Client: The target is a DUF2783 domain-containing protein: MAQLTHAEQIEQSYNLAMMALADYLTHERDAAATVERLIRILDRDALRDAITEVLVDSCVHPRPAADTPIA

My starting minibinder is: MSDRERERAQLAGMERLRELHRELQEGRISRREGLKRMIEIVKDFLKIASPANRERQERMLRELERALREVEAREAA

A model of the two together, with the target as the first chain:
């Protein structure tokens, strides 16, 4: 079963966070608690995991842009 | 243009979202100001969006801009 790449996972998480905050701002609902929970989870886990994984990848073996089969 | 540069820009944008969210929660900025800042964040990310996500982000931008115009019109009335 195909899984999202690291870059795709970061972009999907970013899009979900953007959608949650945009929905809160546009609909004036008491969705603040739900948006806050989603943003807090993404801020803590997604940012921390993504930064760590980017730093680990840079130290072990940086990806050459010319050799990537498909971006 | 590289995958790594795009990832760093996306992570920086996520930090901007986190800061914006915090300021809204603390009551330091209004919803109107939050919409203005969110629009700027989305515009910056459209410059680096993958083709698969570009349409979604453009739609989101249009919805944010519509909401800002509605808020401004309501406050002017």
């Amino acid at each position: 079963m195909a899984q999202l790449t690291h870059a795709e996972q970061i972009e999907q998480s970013y899009n979900l966070a953007m959608m949650a905050l945009a929905d809160y701002l546009t609909h004036e609902r008491d969705a603040a608690a739900t948006v806050e929970r989603l943003i807090r989870i993404l801020d803590r886990d997604a940012l921390r995991d993504a930064i760590t994984e980017v730093l680990v990848d840079s130290c072990v073996h940086p990806r050459p842009a010319a050799d990537t089969p498909i971006a | 243009m590289s995958d790594r540069e795009r990832e760093r820009a996306q992570l920086a944008g996520m930090e901007r979202l986190r800061e914006l969210h915090r300021e809204l929660q603390e009551g330091r900025i209004s919803r109107r100001e939050g919409l203005k800042r969110m629009i700027e964040i989305v515009k910056d990310f459209l410059k680096i969006a993958s083709p698969a996500n570009r349409e979604r982000q453009e739609r989101m931008l249009r919805e944010l801009e519509r909401a800002l115009r509605e808020v401004e019109a309501r406050e002017a009335a």

Consultant: All structures and outcomes here are computed predictions, plausible but unmeasured.

Client: Does L20Y/L64T make the binder–target association less stable?

Consultant: Yes, association is predicted to become less stable. Binder Leu20 originally rests on target Leu21, and binder Leu64 on target Ala22. The mutant cannot be placed reliably, so its contacts are unknown. A bulkier ring or a small polar side chain could spoil this nonpolar packing. The start remains the incumbent.

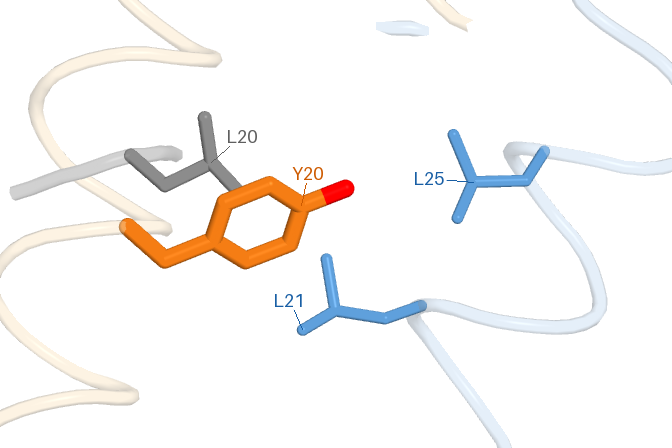
L20Y beside target Leu21 and Leu25, with the old side chain gray, the new one orange and target residues blue. Dashes in these pictures mark polar contacts in a single prediction; the text counts only contacts that most of the models share.

Client: Is R18H/R74E a gain-of-affinity pair?

Consultant: No, predicted affinity is essentially unchanged, so it is set aside. Neither residue at binder position 18 holds a steady contact. Binder Arg74's salt bridge to target Glu28 disappears, suggesting that it is dispensable.

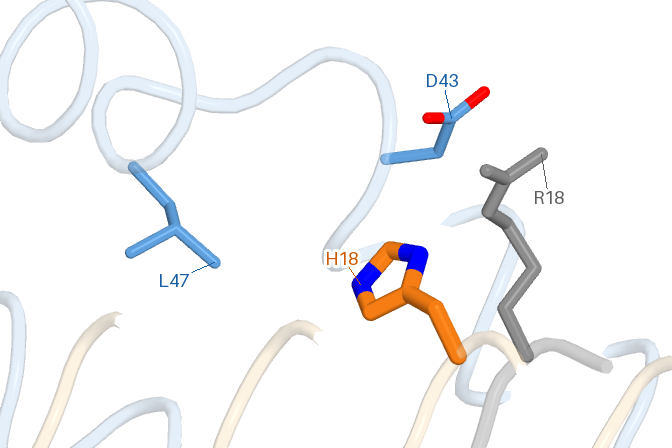
R18H with target Asp43 and Leu47.

Client: Does R31V represent an improvement in binding?

Consultant: No, a predicted regression. Binder Arg31 hydrogen-bonds to the backbone of target Leu25 and Thr26 and pairs with target Glu28. Valine's short, nonpolar side chain can do neither, which may explain why the mutant has no dependable docking position.

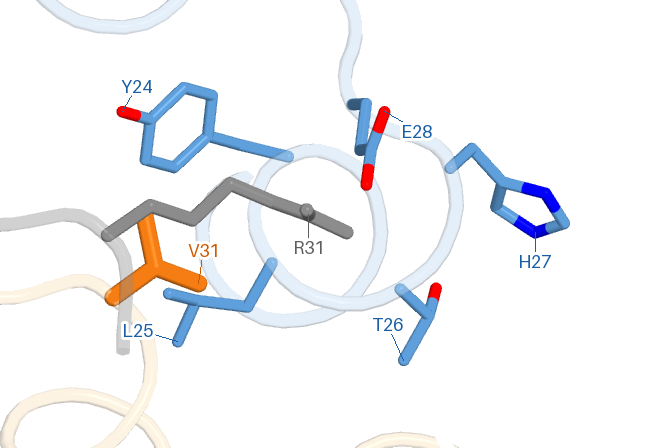
R31V beside target Leu25, Thr26 and Glu28.

Client: Tell me what M38W/S50K does to affinity.

Consultant: It is expected to lower it. Binder Met38 nestles among target Met18, Leu21 and Leu25, while binder Ser50 hydrogen-bonds to target Glu11. The mutant's placement is uncertain. Tryptophan may overcrowd the patch, but its effect cannot be separated from lysine's.

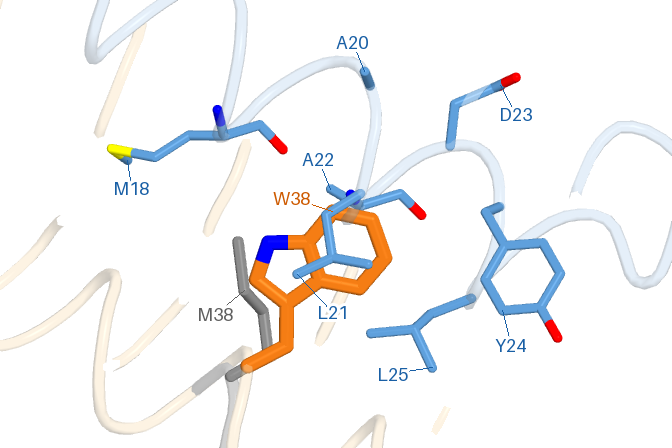
M38W overlaid on the earlier design's pose, near target Met18, Leu21 and Leu25.

Client: Does L11I show enhanced affinity over the incumbent?

Consultant: Yes, greatly enhanced in the prediction. Binder residue 11 keeps target Ile51 and Val54 as partners and trades Ala50 for Ile10. Nearby, binder Glu7, Arg8 and Gln10 gain contacts with target Val54, Ser58 and Tyr14, respectively. Isoleucine branches closer to the backbone, which may seat the first helix better on this hydrophobic surface. This mutant becomes the incumbent.

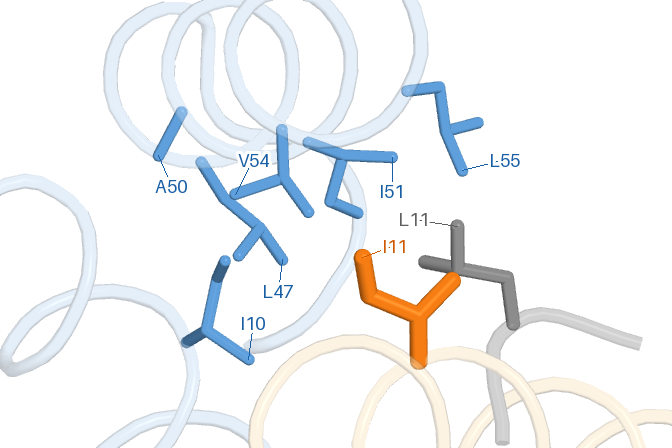
L11I among target Ile10, Ala50, Ile51 and Val54.

Client: Is E63R worth synthesizing if my goal is tighter binding?

Consultant: Yes, likely worth it, as predicted binding improves. Binder Glu63 only grazes target Thr26, whereas arginine hydrogen-bonds to it and forms salt bridges with target Asp23 and Glu28. Binder Arg31 shifts from target Glu28 to His27. A positive charge probably suits this acidic patch better, and E63R is carried forward.

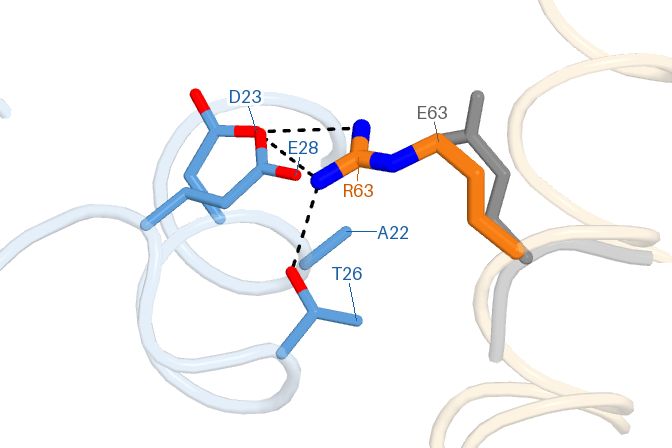
E63R near target Asp23, Thr26 and Glu28.

Client: Does I41L/F45N make the association less stable?

Consultant: No, the modelled association becomes more stable, and both are kept. Binder Ile41 lies against target Tyr14 and Met18, while leucine merely brushes Tyr14. Binder Asn45 retains phenylalanine's contacts with those two but drops target Glu11. Binder Glu7 also gains a hydrogen bond to target Ala7's backbone. Thinner local packing does not readily explain the gain, and neither substitution can be credited alone.

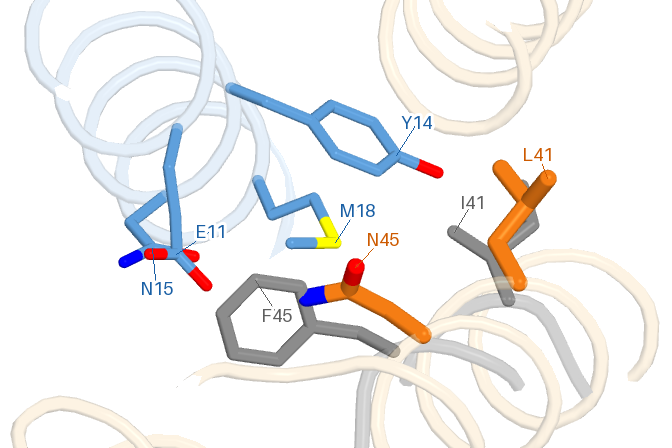
I41L/F45N with target Glu11, Tyr14, Asn15 and Met18.

Client: Is N45I a gain-of-affinity substitution?

Consultant: No, it reduces predicted affinity, so binder Asn45 stays. Isoleucine keeps target Tyr14 but loses Met18, and binder Glu7 and Gln10 lose hydrogen bonds to the target. With target Asn15 close by, this spot may prefer a small polar side chain.

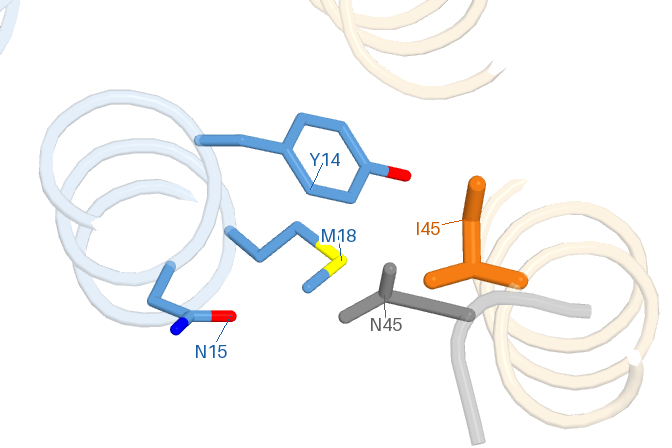
N45I beside target Tyr14, Asn15 and Met18.

Client: Does V42Y improve binding?

Consultant: No, computed binding is neither better nor worse. Binder Val42 hardly reaches target Met18; tyrosine packs against it and hydrogen-bonds to target Met19's backbone. Losses elsewhere, including binder Leu17's contact with target Tyr14, may cancel the benefit. Valine stays.

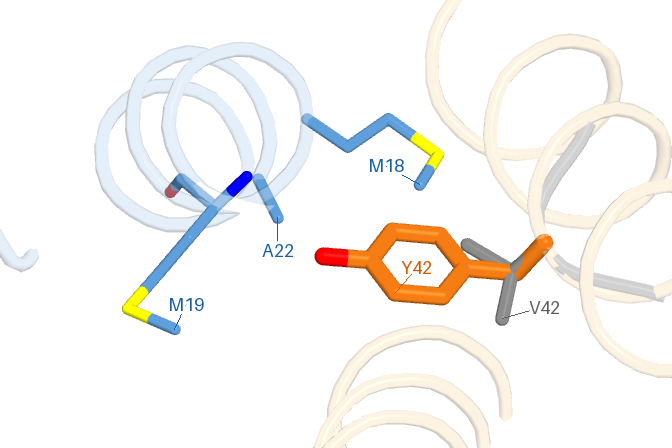
V42Y near target Met18, Met19 and Ala22.

Client: Tell me what Q10V does to affinity.

Consultant: It lowers predicted affinity sharply. Binder Gln10 lies against target Glu11 and Tyr14 and hydrogen-bonds to that glutamate. Valine preserves the packing and adds target Ile10, but cannot form the bond. Depriving the carboxylate of a partner may be costly, and valine also tends to favor helices less.

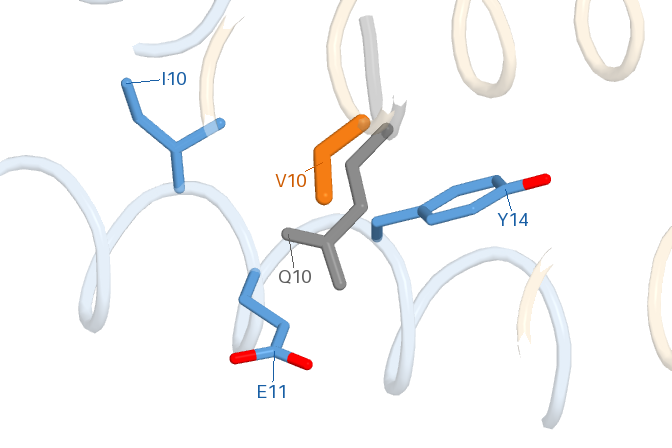
Q10V with target Ile10, Glu11 and Tyr14.

Client: Does S50D show enhanced affinity over the incumbent?

Consultant: No, it is predicted to be comparable, and serine stays. The binder loop keeps its backbone hydrogen bond to target Glu11, but loses the side-chain bond and puts a negative charge beside another. The backbone bond may be the more important one, which would explain this tolerance.

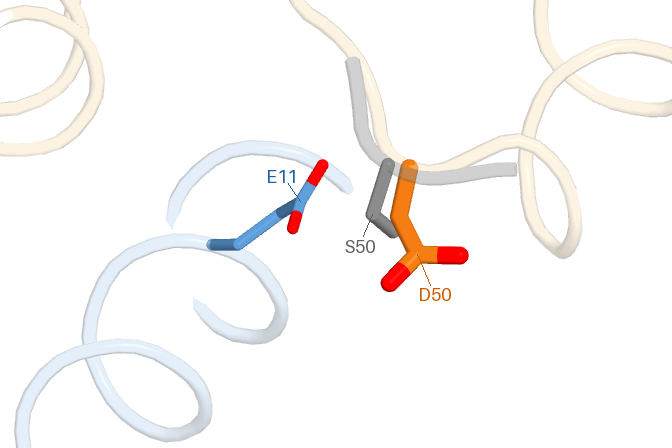
S50D beside target Glu11.

Client: Is Q10Y/R63Y worth synthesizing for tighter binding?

Consultant: No, it is predicted to bind far worse. Binder Tyr10 still hydrogen-bonds to target Glu11. Binder Tyr63 touches target Thr26 and hydrogen-bonds to Glu28, but arginine's salt bridges are gone. The lost charge, the extra bulk at position 10, or both could be responsible.

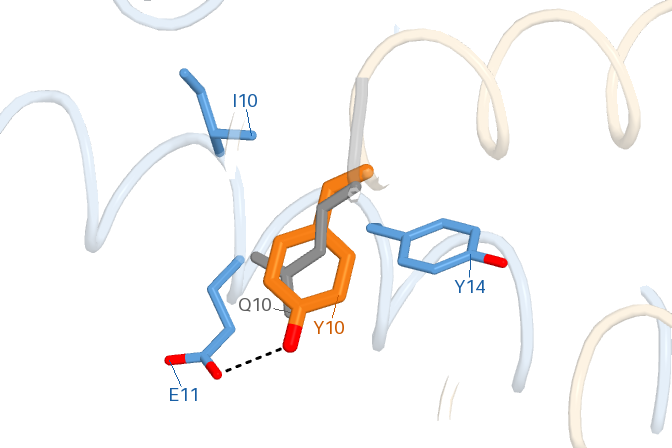
Q10Y near target Ile10, Glu11 and Tyr14.

Client: Does H21Y/S50R make the association less stable?

Consultant: Yes, less stable as modelled. Binder Tyr21 keeps histidine's contacts with target Leu21, Val35 and Leu38, adding Tyr24, Thr34 and a hydrogen bond to Ala31's backbone. Binder Arg50 replaces serine's side-chain bond to target Glu11 with a salt bridge. These richer contacts do not explain the decline, and the incumbent stands.

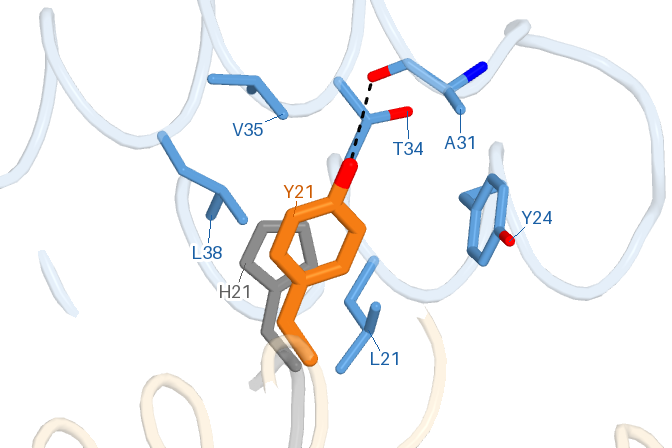
H21Y among target Leu21, Tyr24, Ala31, Thr34, Val35 and Leu38.

Client: Is M14I a gain-of-affinity substitution?

Consultant: No, expected affinity is about the same. Binder Met14 spans target Tyr14 and Leu47, while the shorter isoleucine reaches only Tyr14. That extra reach seems to matter little, though methionine is retained.

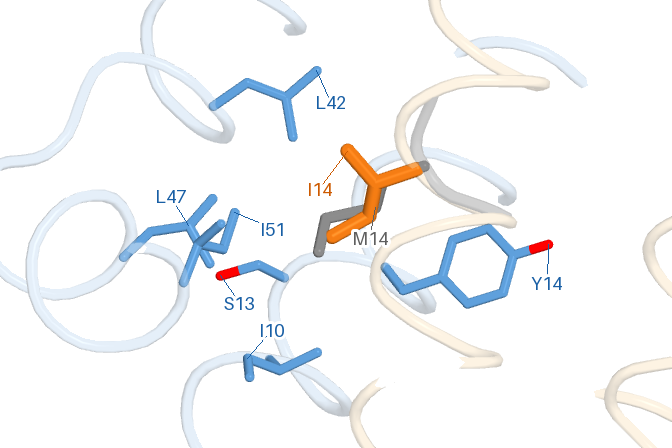
M14I with target Tyr14 and Leu47.

Client: Does G13W/M14I represent an improvement in binding?

Consultant: No, a large predicted regression. Binder Gly13 just skims target Tyr14, and tryptophan now presses against it, while binder Glu7 and Gln10 lose their hydrogen bonds to the target. Binder Ile14 again misses target Leu47. Since M14I alone is neutral, tryptophan is the likely cause, perhaps by wedging the helices apart.

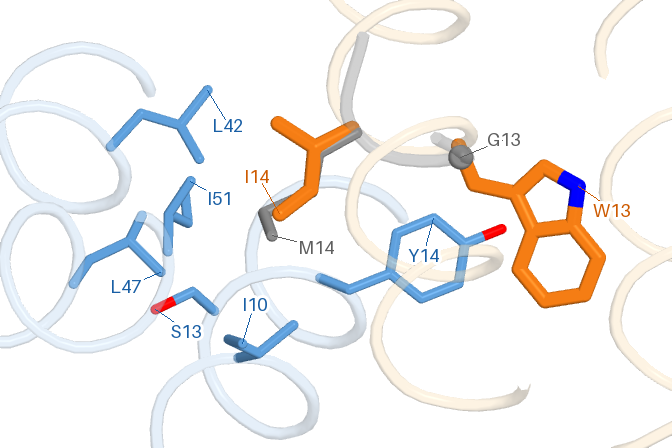
G13W/M14I near target Ile10, Ser13, Tyr14 and Leu47.

Client: Tell me what N53Q/M60L does to affinity.

Consultant: It leaves computed affinity roughly unchanged, so neither is kept. Binder Gln53 preserves asparagine's hydrogen bond to target Asn15 but not the one to Glu11. Binder Leu60 holds target Met18 and Met19 but lets go of Ala22. New contacts from binder Asn45 and Gln57 to target Asn15 may compensate.

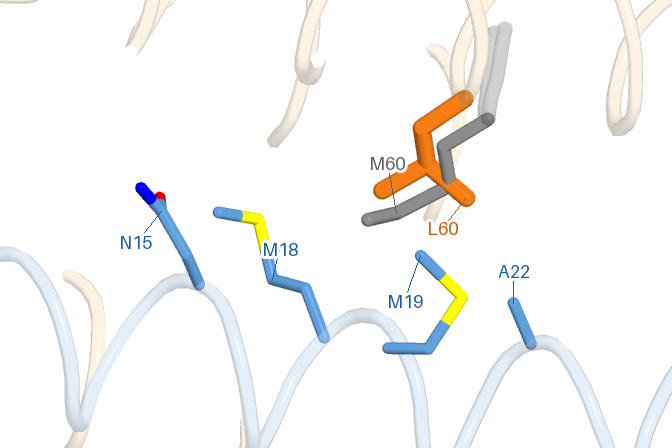
M60L beside target Met18, Met19 and Ala22.

Client: Does E7A/Q57L show enhanced affinity over the incumbent?

Consultant: Yes, predicted affinity is enhanced, and both are adopted. Binder Ala7 still touches target Ala7 and Val54, without glutamate's hydrogen bond or its contact with target Ile10. Binder Leu57 gives up glutamine's bond to target Asn15 and makes only glancing contact. Meanwhile, binder Ile11 gains target Leu55, binder Met14 gains target Ile10, and binder Asn45 bonds to target Asn15. The neighbors may settle in more snugly, but neither substitution is tested alone.

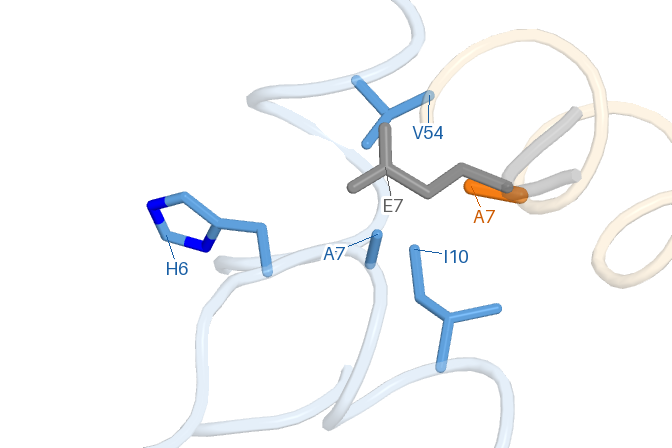
E7A with target His6, Ala7, Ile10 and Val54.

Client: Which design is best overall?

Consultant: The one carrying E7A/L11I/I41L/F45N/Q57L/E63R. It is predicted to bind far better than the start, with a confidently modelled interface: MSDRERARAQIAGMERLRELHRELQEGRISRREGLKRMIELVKDNLKIASPANRERLERMLRRLERALREVEAREAA

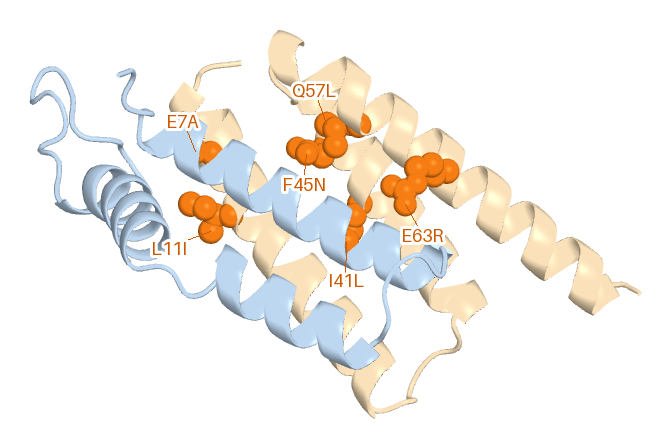
The final complex, with the target pale blue, the binder pale orange and side chains that differ from the start as orange spheres.

Client: What does this target want from a binder?

Consultant: The predictions favor hydrophobic packing with well-placed polar partners. The clearest preferences are isoleucine at binder position 11, against target Ile10, Ile51 and Val54; arginine at binder 63, by target Asp23 and Glu28; and glutamine at binder 10, bonding to target Glu11. They also favor the binder's long, charged Arg31 and small, polar Asn45. Binder Leu17, Leu20, Met38, Met60 and Leu64 cover the target's nonpolar stripe from Tyr14 to Leu25, though none is tested alone. Likewise, binder Ala7, Leu41 and Leu57 are supported only as members of pairs.

On the binder, the predictions argue against valine at 10 or 31, isoleucine at 45 and bulk at 13, and more tentatively against larger aromatic residues at 20, 21 or 38. They favor matching shape and charge over simply adding contacts.